# Mutations in a minibinder against an ABC transmembrane type-1 domain-containing protein

The target is an ABC transmembrane type-1 domain-containing protein from Actinomycetota.

Target sequence: MNRKLYRSPQKMLPILLTGFSLSYVSIDNIFNGPLRNFLKNYISLNEFGSNIREEVLYYLILLVGGFQLFTAVQSIFQPVLELSEYKIAMRTSEKLFTVVKDIQDLQEAALHEDYVKFTFSDGTYSVFVENIEADELESLLNELNV

Starting binder: SMREEVRARLREALRKAFSRLFGPENVSDDEVDEATDIVFSIQDWPAEITGSSGDETLSRIALALDQ

Predicted starting complex, target first:
């Protein structure tokens, strides 16, 4: 039985837009673009992080914006959880890329407040379930019969 | 909690990144803690608009920096 659980696209689109905006602003400031020259007359961002070097601040903004963009795009096109007849594919907190495991090796699936912890013979994997419909998640977990 | 675990992983990943960029002797605990706070603040700002905690995004940042 194939099941695919996606995060709500309605929730992913704003994250995509903020990720794009932060990435654009940070890249412009790193390379001394026209937006930086305009904004520094009206906004003083450099005074905020007294312990942080100015260039580090914009790199941190780029890091967050880039990963927001990456995560949002990924969430629009790929499921967080995909259950097939013999395998489960998981987007986990432990690995950067999707983990695919045999359902036969699944020992436990524990639902917590905002994540599910899947225990396999080789270890545990945590999947954030934010913005996933609760009834769809519950249906998938019931099908695993663990 | 999972958010506290993500914060701890991110903090150590940022320490590693700063140590590679500036040398371990040039990285202070205060700088790493402030950078961690800044990353969370940047993520939390859109979270008020989106209604999303962003824990997955923060976790992926920590994983990428740890590479």
């Amino acid at each position: 039985m194939n099941r695919k659980l996606y995060r709500s696209p309605q929730k992913m689109l704003p994250i995509l837009l903020t990720g794009f905006s932060l990435s654009y602003v940070s890249i412009d400031n790193i390379f001394n673009g026209p937006l930086r020259n305009f904004l520094k007359n009206y906004i003083s961002l450099n005074e905020f992080g007294s312990n942080i070097r100015e260039e580090v601040l914009y790199y941190l903004i780029l890091l967050v914006g880039g990963f927001q963009l990456f995560t949002a795009v990924q969430s629009i096109f790929q499921p967080v959880l995909e259950l097939s007849e013999y395998k489960i594919a998981m987007r986990t907190s432990e690995k950067l890329f999707t983990v695919v495991k045999d359902i036969q090796d699944l020992q436990e699936a524990a639902l917590h407040e905002d994540y599910v912890k899947f225990t396999f013979s080789d270890g545990t994997y945590s999947v954030f379930v934010e913005n996933i419909e609760a009834d769809e998640l519950e249906s998938l977990l019931n099908e695993l019969n663990v | 909690s999972m958010r506290e675990e993500v914060r701890a992983r991110l903090r150590e990943a940022l320490r590693k990144a700063f140590s590679r960029l500036f040398g371990p002797e040039n990285v202070s605990d205060d700088e790493v803690d402030e950078a961690t706070d800044i990353v969370f603040s940047i993520q939390d700002w859109p979270a008020e608009i989106t209604g999303s905690s962003g824990d997955e995004t923060l976790s992926r940042i920590a994983l990428a920096l740890d590479q």

All structures and binding effects described here are computed, and none is measured.

## The binder's second and third helices

Step 1 is I42L+W45F+I61F. Binder I42 lies against target L22, I61 and V64, W45 has no stable partner, and binder I61 meets target L63, V64 and F67. The variant is predicted to bind less strongly and is dropped. L42 and F61 keep the old partners, L42 adds a backbone hydrogen bond to target Q68, and F45 grazes target T18. These contacts do not explain the loss.

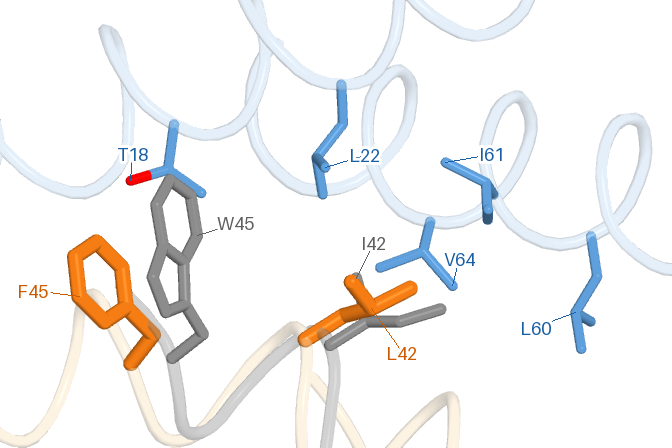
I42L and W45F near target T18, L22, I61 and V64, with old side chains gray, new ones orange and target residues blue. In every panel, a dashed line is a polar contact in that particular model; only those that persist from model to model count as bonds in the text.

Step 2, Q43L+D55L+I61F, again replaces binder I61, along with Q43, which hydrogen-bonds to target Q68, and D55, which rests on target F128 near D114. The combination appears detrimental to modelled binding and is discarded. L43 trades the hydrogen bond for nonpolar contact, L55 stays on target F128, and binder T57 loses target F67 and Q68. I61F, shared with step 1, is a possible cause.

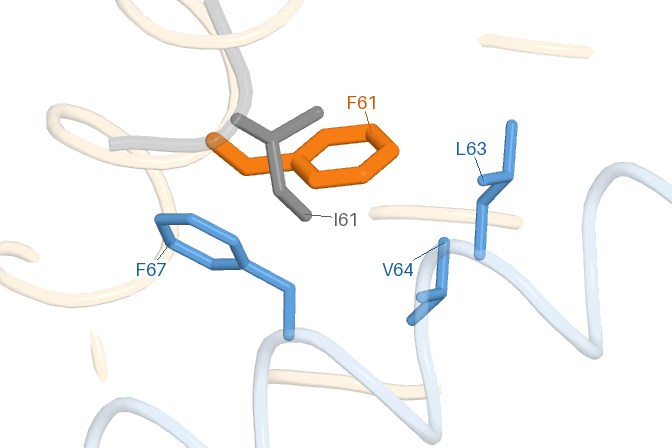
I61F beside target L63, V64 and F67.

## The target's strands and hydrophobic helical face

Step 3, M2A, shortens a first-helix residue that lies on target Y115 and F128. In the prediction, the variant looks like neither a better nor a worse binder than the parent, which is retained. A2 touches target D114 and Y115 but not F128, suggesting that the methionine's reach is dispensable.

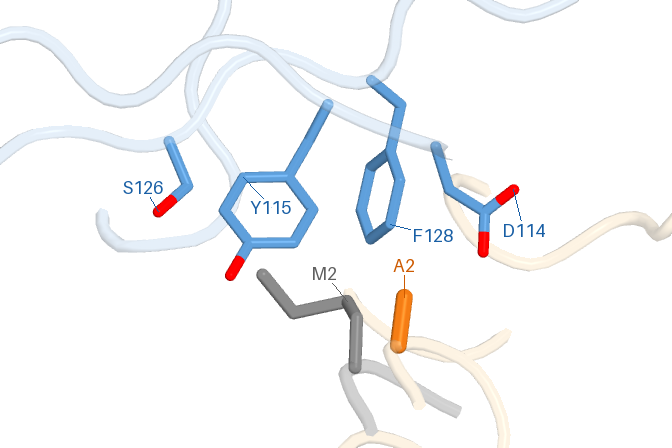
M2A near target D114, Y115 and F128.

Step 4 is M2L+T57I+I61F. Besides binder M2 and I61, it replaces third-helix T57, which contacts target F67 and Q68. With these mutations in place, predicted binding is much weaker, and the parent stays. L2 adds target S126, and I57 leaves target F67 for T71. F61 reaches target L60, while binder I38 loses that contact and L65 loses target L63. The ring may crowd its neighbors, although its effect is not isolated.

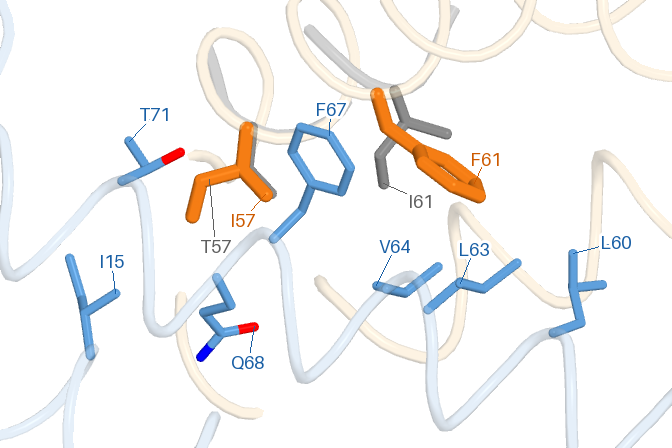
I61F and T57I among target L60, L63, V64, F67, Q68 and T71.

Step 5, I42E, puts a carboxylate where the binder meets target L22, I61 and V64. The variant is expected to bind less strongly and is dropped. E42 keeps only target V64, and binder Q43 loses its hydrogen bond to target Q68. A charge on this hydrophobic patch probably gives up water without finding a compensating partner.

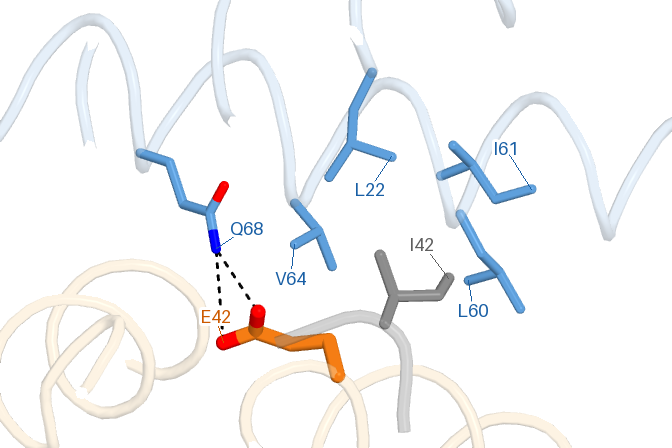
I42E near target L22, I61, V64 and Q68.

## Around target R7 and F128

Step 6 is M2A+F22L+E56D. Binder M2 contacts target Y115 and F128, first-helix F22 covers target R53 and V56, and third-helix E56 touches target F128 and forms salt bridges with R7 and R91. The set appears inconsequential for computed binding and is not adopted. A2 keeps target Y115, L22 has no lasting contact, and D56 retains target R7 and F128. The lost contacts may be minor, or offset by new hydrogen bonds from binder G54 and T57 to target E130 and T71, respectively.

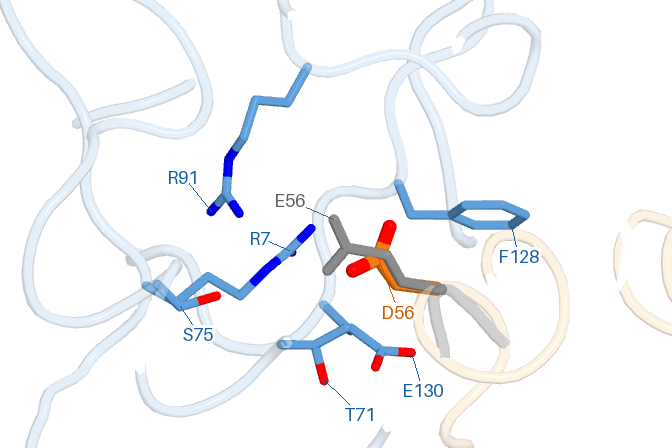
E56D near target R7, R91 and F128.

Step 7 tests D55L alone, replacing the binder aspartate that sits on target F128 close to the like-charged D114. The variant looks like a better binder in the model and becomes the parent. L55 keeps the contact with target F128, and the likely gain comes from removing charge repulsion and giving the aromatic ring a nonpolar neighbor. The loss in step 2 therefore probably arises from its other mutations.

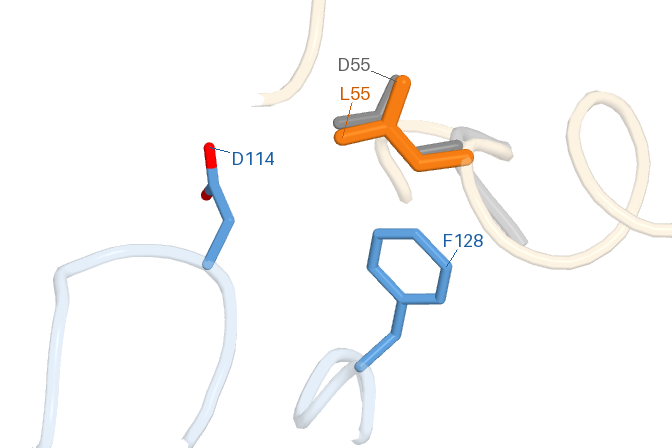
D55L beside target D114 and F128.

Step 8 is E5R+I42L+E56D. Binder E5, in the first helix, has no stable contact, I42 now touches target I61 and V64, and E56 pairs with target R7 and R91. With these mutations in place, binding is predicted to be stronger, and all are carried forward. R5 has no steady partner either. L42 reaches target L22 and forms a backbone hydrogen bond to Q68, while D56 keeps the salt bridge to target R7 and gains a backbone hydrogen bond to E130. A closer fit at either site could help, but no mutation can be credited individually.

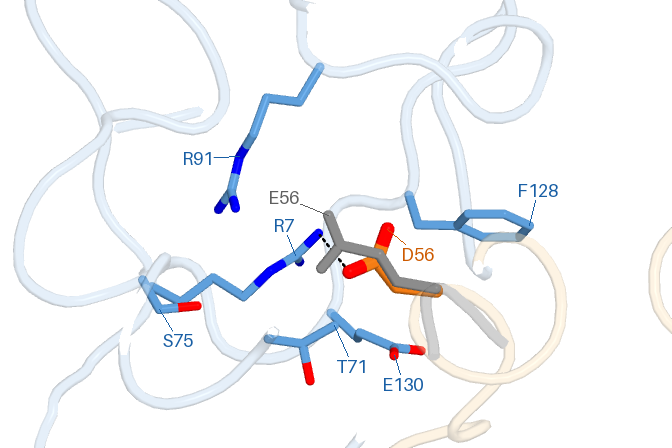
E56D among target R7, T71, R91, F128 and E130.

## The third helix and the target's loops

Step 9 is T50W+D56Y+L63K. Binder T50, in the second helix, touches target K11 and P14, D56 pairs with target R7, and binder L63 lies along target E94, K95 and L96. The variant is predicted to bind less strongly and is set aside. W50 keeps only target P14, and K63 hydrogen-bonds to the backbone of target E94 but loses K95. Y56 hydrogen-bonds to target Q74 and R91 but cannot form the salt bridge to R7, a loss that may outweigh the new bonds.

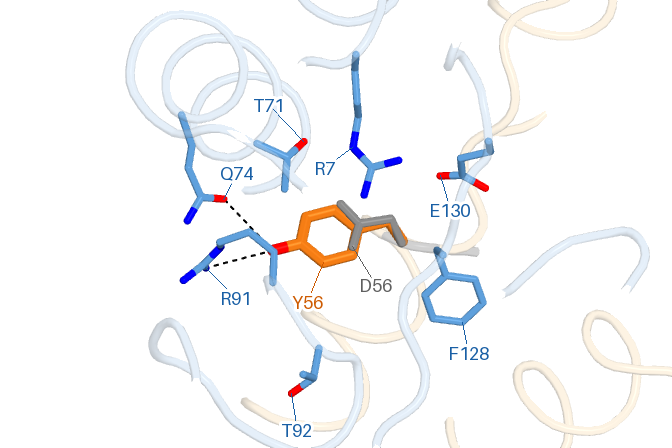
D56Y near target R7, Q74, R91 and F128.

Step 10 is V6Y+S59L+I61Y. Binder V6 grazes target F128, S59 lightly touches target S93 and F128, and binder I61 meets target L63, V64 and F67. The combination appears strongly detrimental to modelled binding and is discarded. Y6 remains marginal and L59 rests on target S93. Y61 loses target L63, and binder T57 and R60 both lose target F67. An aromatic ring at binder position 61 again seems to disturb nearby packing, though the other mutations may contribute.

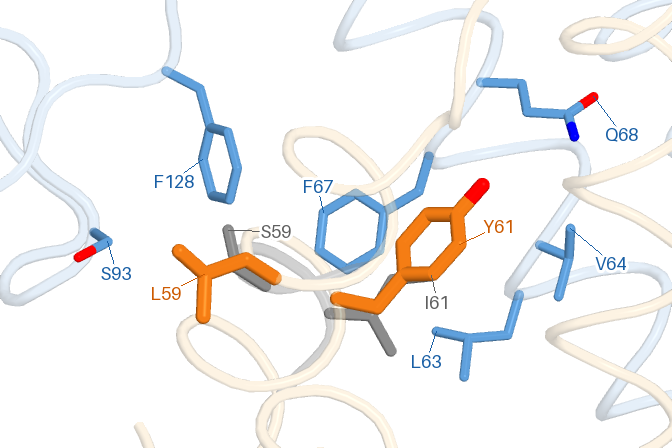
I61Y and S59L near target L63, V64, F67 and S93.

Step 11 is R9E+P46A+R60Q. Binder R9 hydrogen-bonds to the backbone of target S93, and second-helix P46 touches target I15 and T18. Binder R60 lies on target F67 and bonds to the backbone of target T92, K95 and L96. The variant looks like a better binder in the prediction and becomes the parent. E9 has no stable contact, A46 keeps target T18, and Q60 keeps target F67 while hydrogen-bonding to Q74. Binder R5 now forms a salt bridge with target E94, and W45 reaches target L22. Removing a positive charge near target R91 and a proline from a helix could both help, but their effects are not separated.

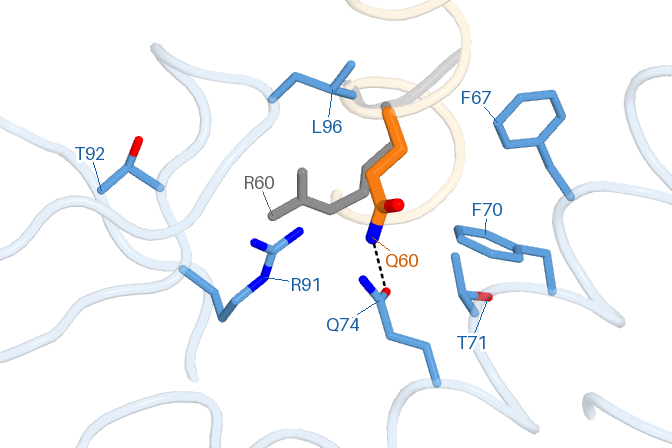
R60Q among target F67, Q74, R91, T92 and L96.

## The second helix along target G49 to V64

Step 12, E34D, shortens a binder residue that touches target G49, N51 and I52 and hydrogen-bonds to the side chain and backbone of N51. With E34D in place, computed binding is about the same, so the parent stays. D34 keeps target I52 and the side-chain bond to N51, which may be all this loop requires.

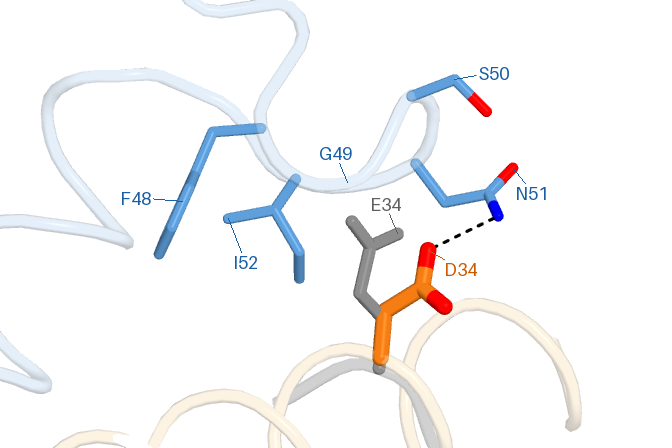
E34D beside target G49, N51 and I52.

Step 13, I38L, alters the binder residue lying against target I52, L57 and L60. The variant is expected to bind as strongly as the parent and is not kept. L38 loses target I52 but retains both leucines, suggesting that hydrophobic character matters more here than branching.

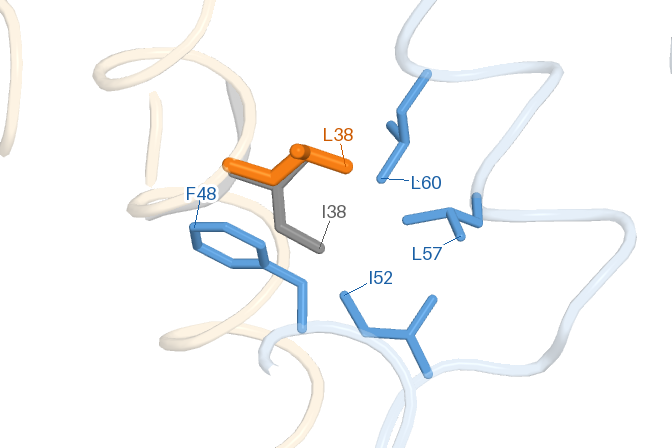
I38L near target I52, L57 and L60.

Step 14, A35L, enlarges a binder residue that only brushes target I52 and L60. It appears detrimental to predicted binding and is dropped. L35 merely grazes target V56 and L60, while binder E34 loses a hydrogen bond to target N51, I38 loses target L57, and V39 loses target V64. Despite some new contacts elsewhere, the added bulk probably shifts the helix into a poorer fit.

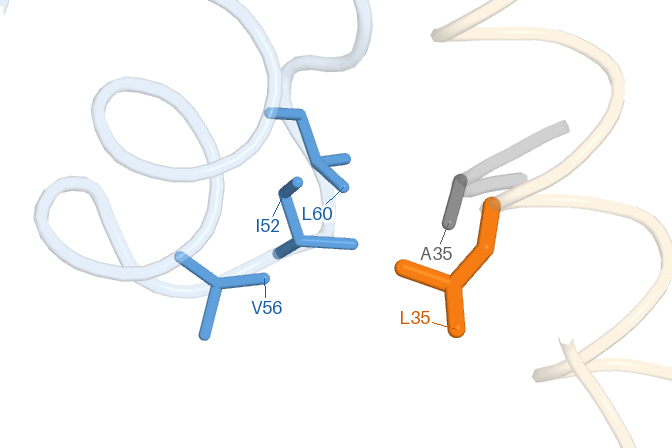
A35L near target I52, V56 and L60.

Step 15, V39M, lengthens a binder residue resting on target V64. In the model, the variant looks no better or worse than the parent, which is retained. M39 also reaches target L60 and L63, but binder contacts with target I15, I52 and T71 are lost elsewhere, possibly cancelling any gain.

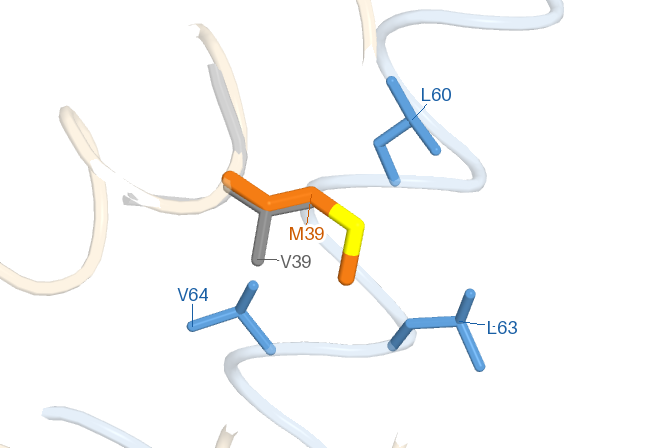
V39M against target L60, L63 and V64.

## Around target T18 and Q74

Step 16 is M2Q+A46Y+Q60E. Binder M2 lies on target Y115 and F128, A46 touches target T18, and Q60 contacts target F67 and Q74. With these mutations in place, predicted binding is much weaker, and the parent stays. Q2 keeps only target Y115, and Y46 adds target I15. E60 forms salt bridges with target R7 and R91 but leaves F67 and Q74. Binder R5, I49 and T50 lose target E94, T18 and I15, respectively. Crowding by the tyrosine or the rearrangement at position 60 could be responsible.

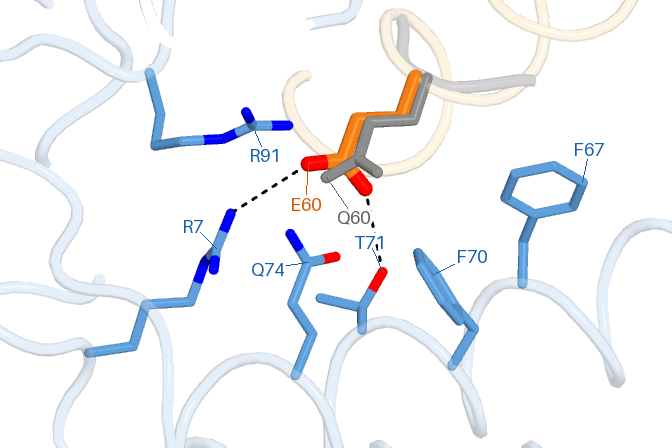
Q60E among target R7, F67, Q74 and R91.

## What the predictions favor

The best design comes from step 11 and carries E5R+R9E+I42L+P46A+D55L+E56D+R60Q. It is predicted to bind far better than the starting binder, with a confidently modelled interface.

Final binder: SMRERVRAELREALRKAFSRLFGPENVSDDEVDEATDIVFSLQDWAAEITGSSGLDTLSQIALALDQ

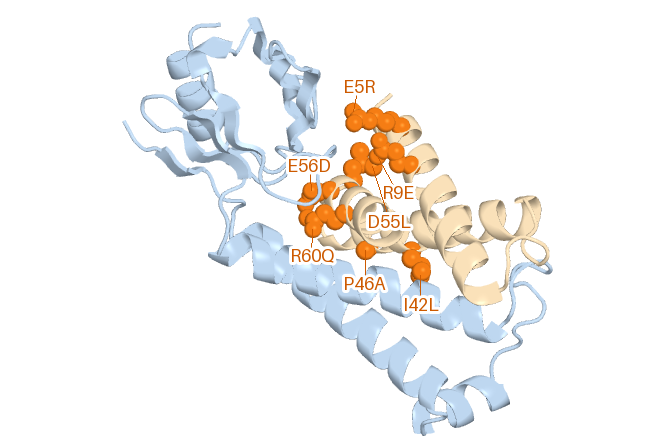
The final complex, with the target pale blue, the binder pale orange and side chains that differ from the start as orange spheres.

The predictions favor aliphatic side chains at binder positions 38, 39, 42 and 61, covering the target's hydrophobic face from L57 to F67. They also favor leucine over aspartate at binder position 55, against target F128, the only improvement traced to a single mutation.

Around this core, the favored design has an acid at binder position 56 for target R7, a neutral amide at 60 for target Q74, and arginine at 5 for target E94, although these are supported only in combination. Binder position 34 accepts either acid beside target N51, and position 2 tolerates alanine.

The predictions argue against a carboxylate at binder position 42 and against enlarging A35 to leucine. Aromatic rings at binder positions 46 and 61 are also suspect, as they occur only in variants with weaker predicted binding, always alongside other mutations. Extra contacts or salt bridges do not reliably help when neighboring residues lose their packing.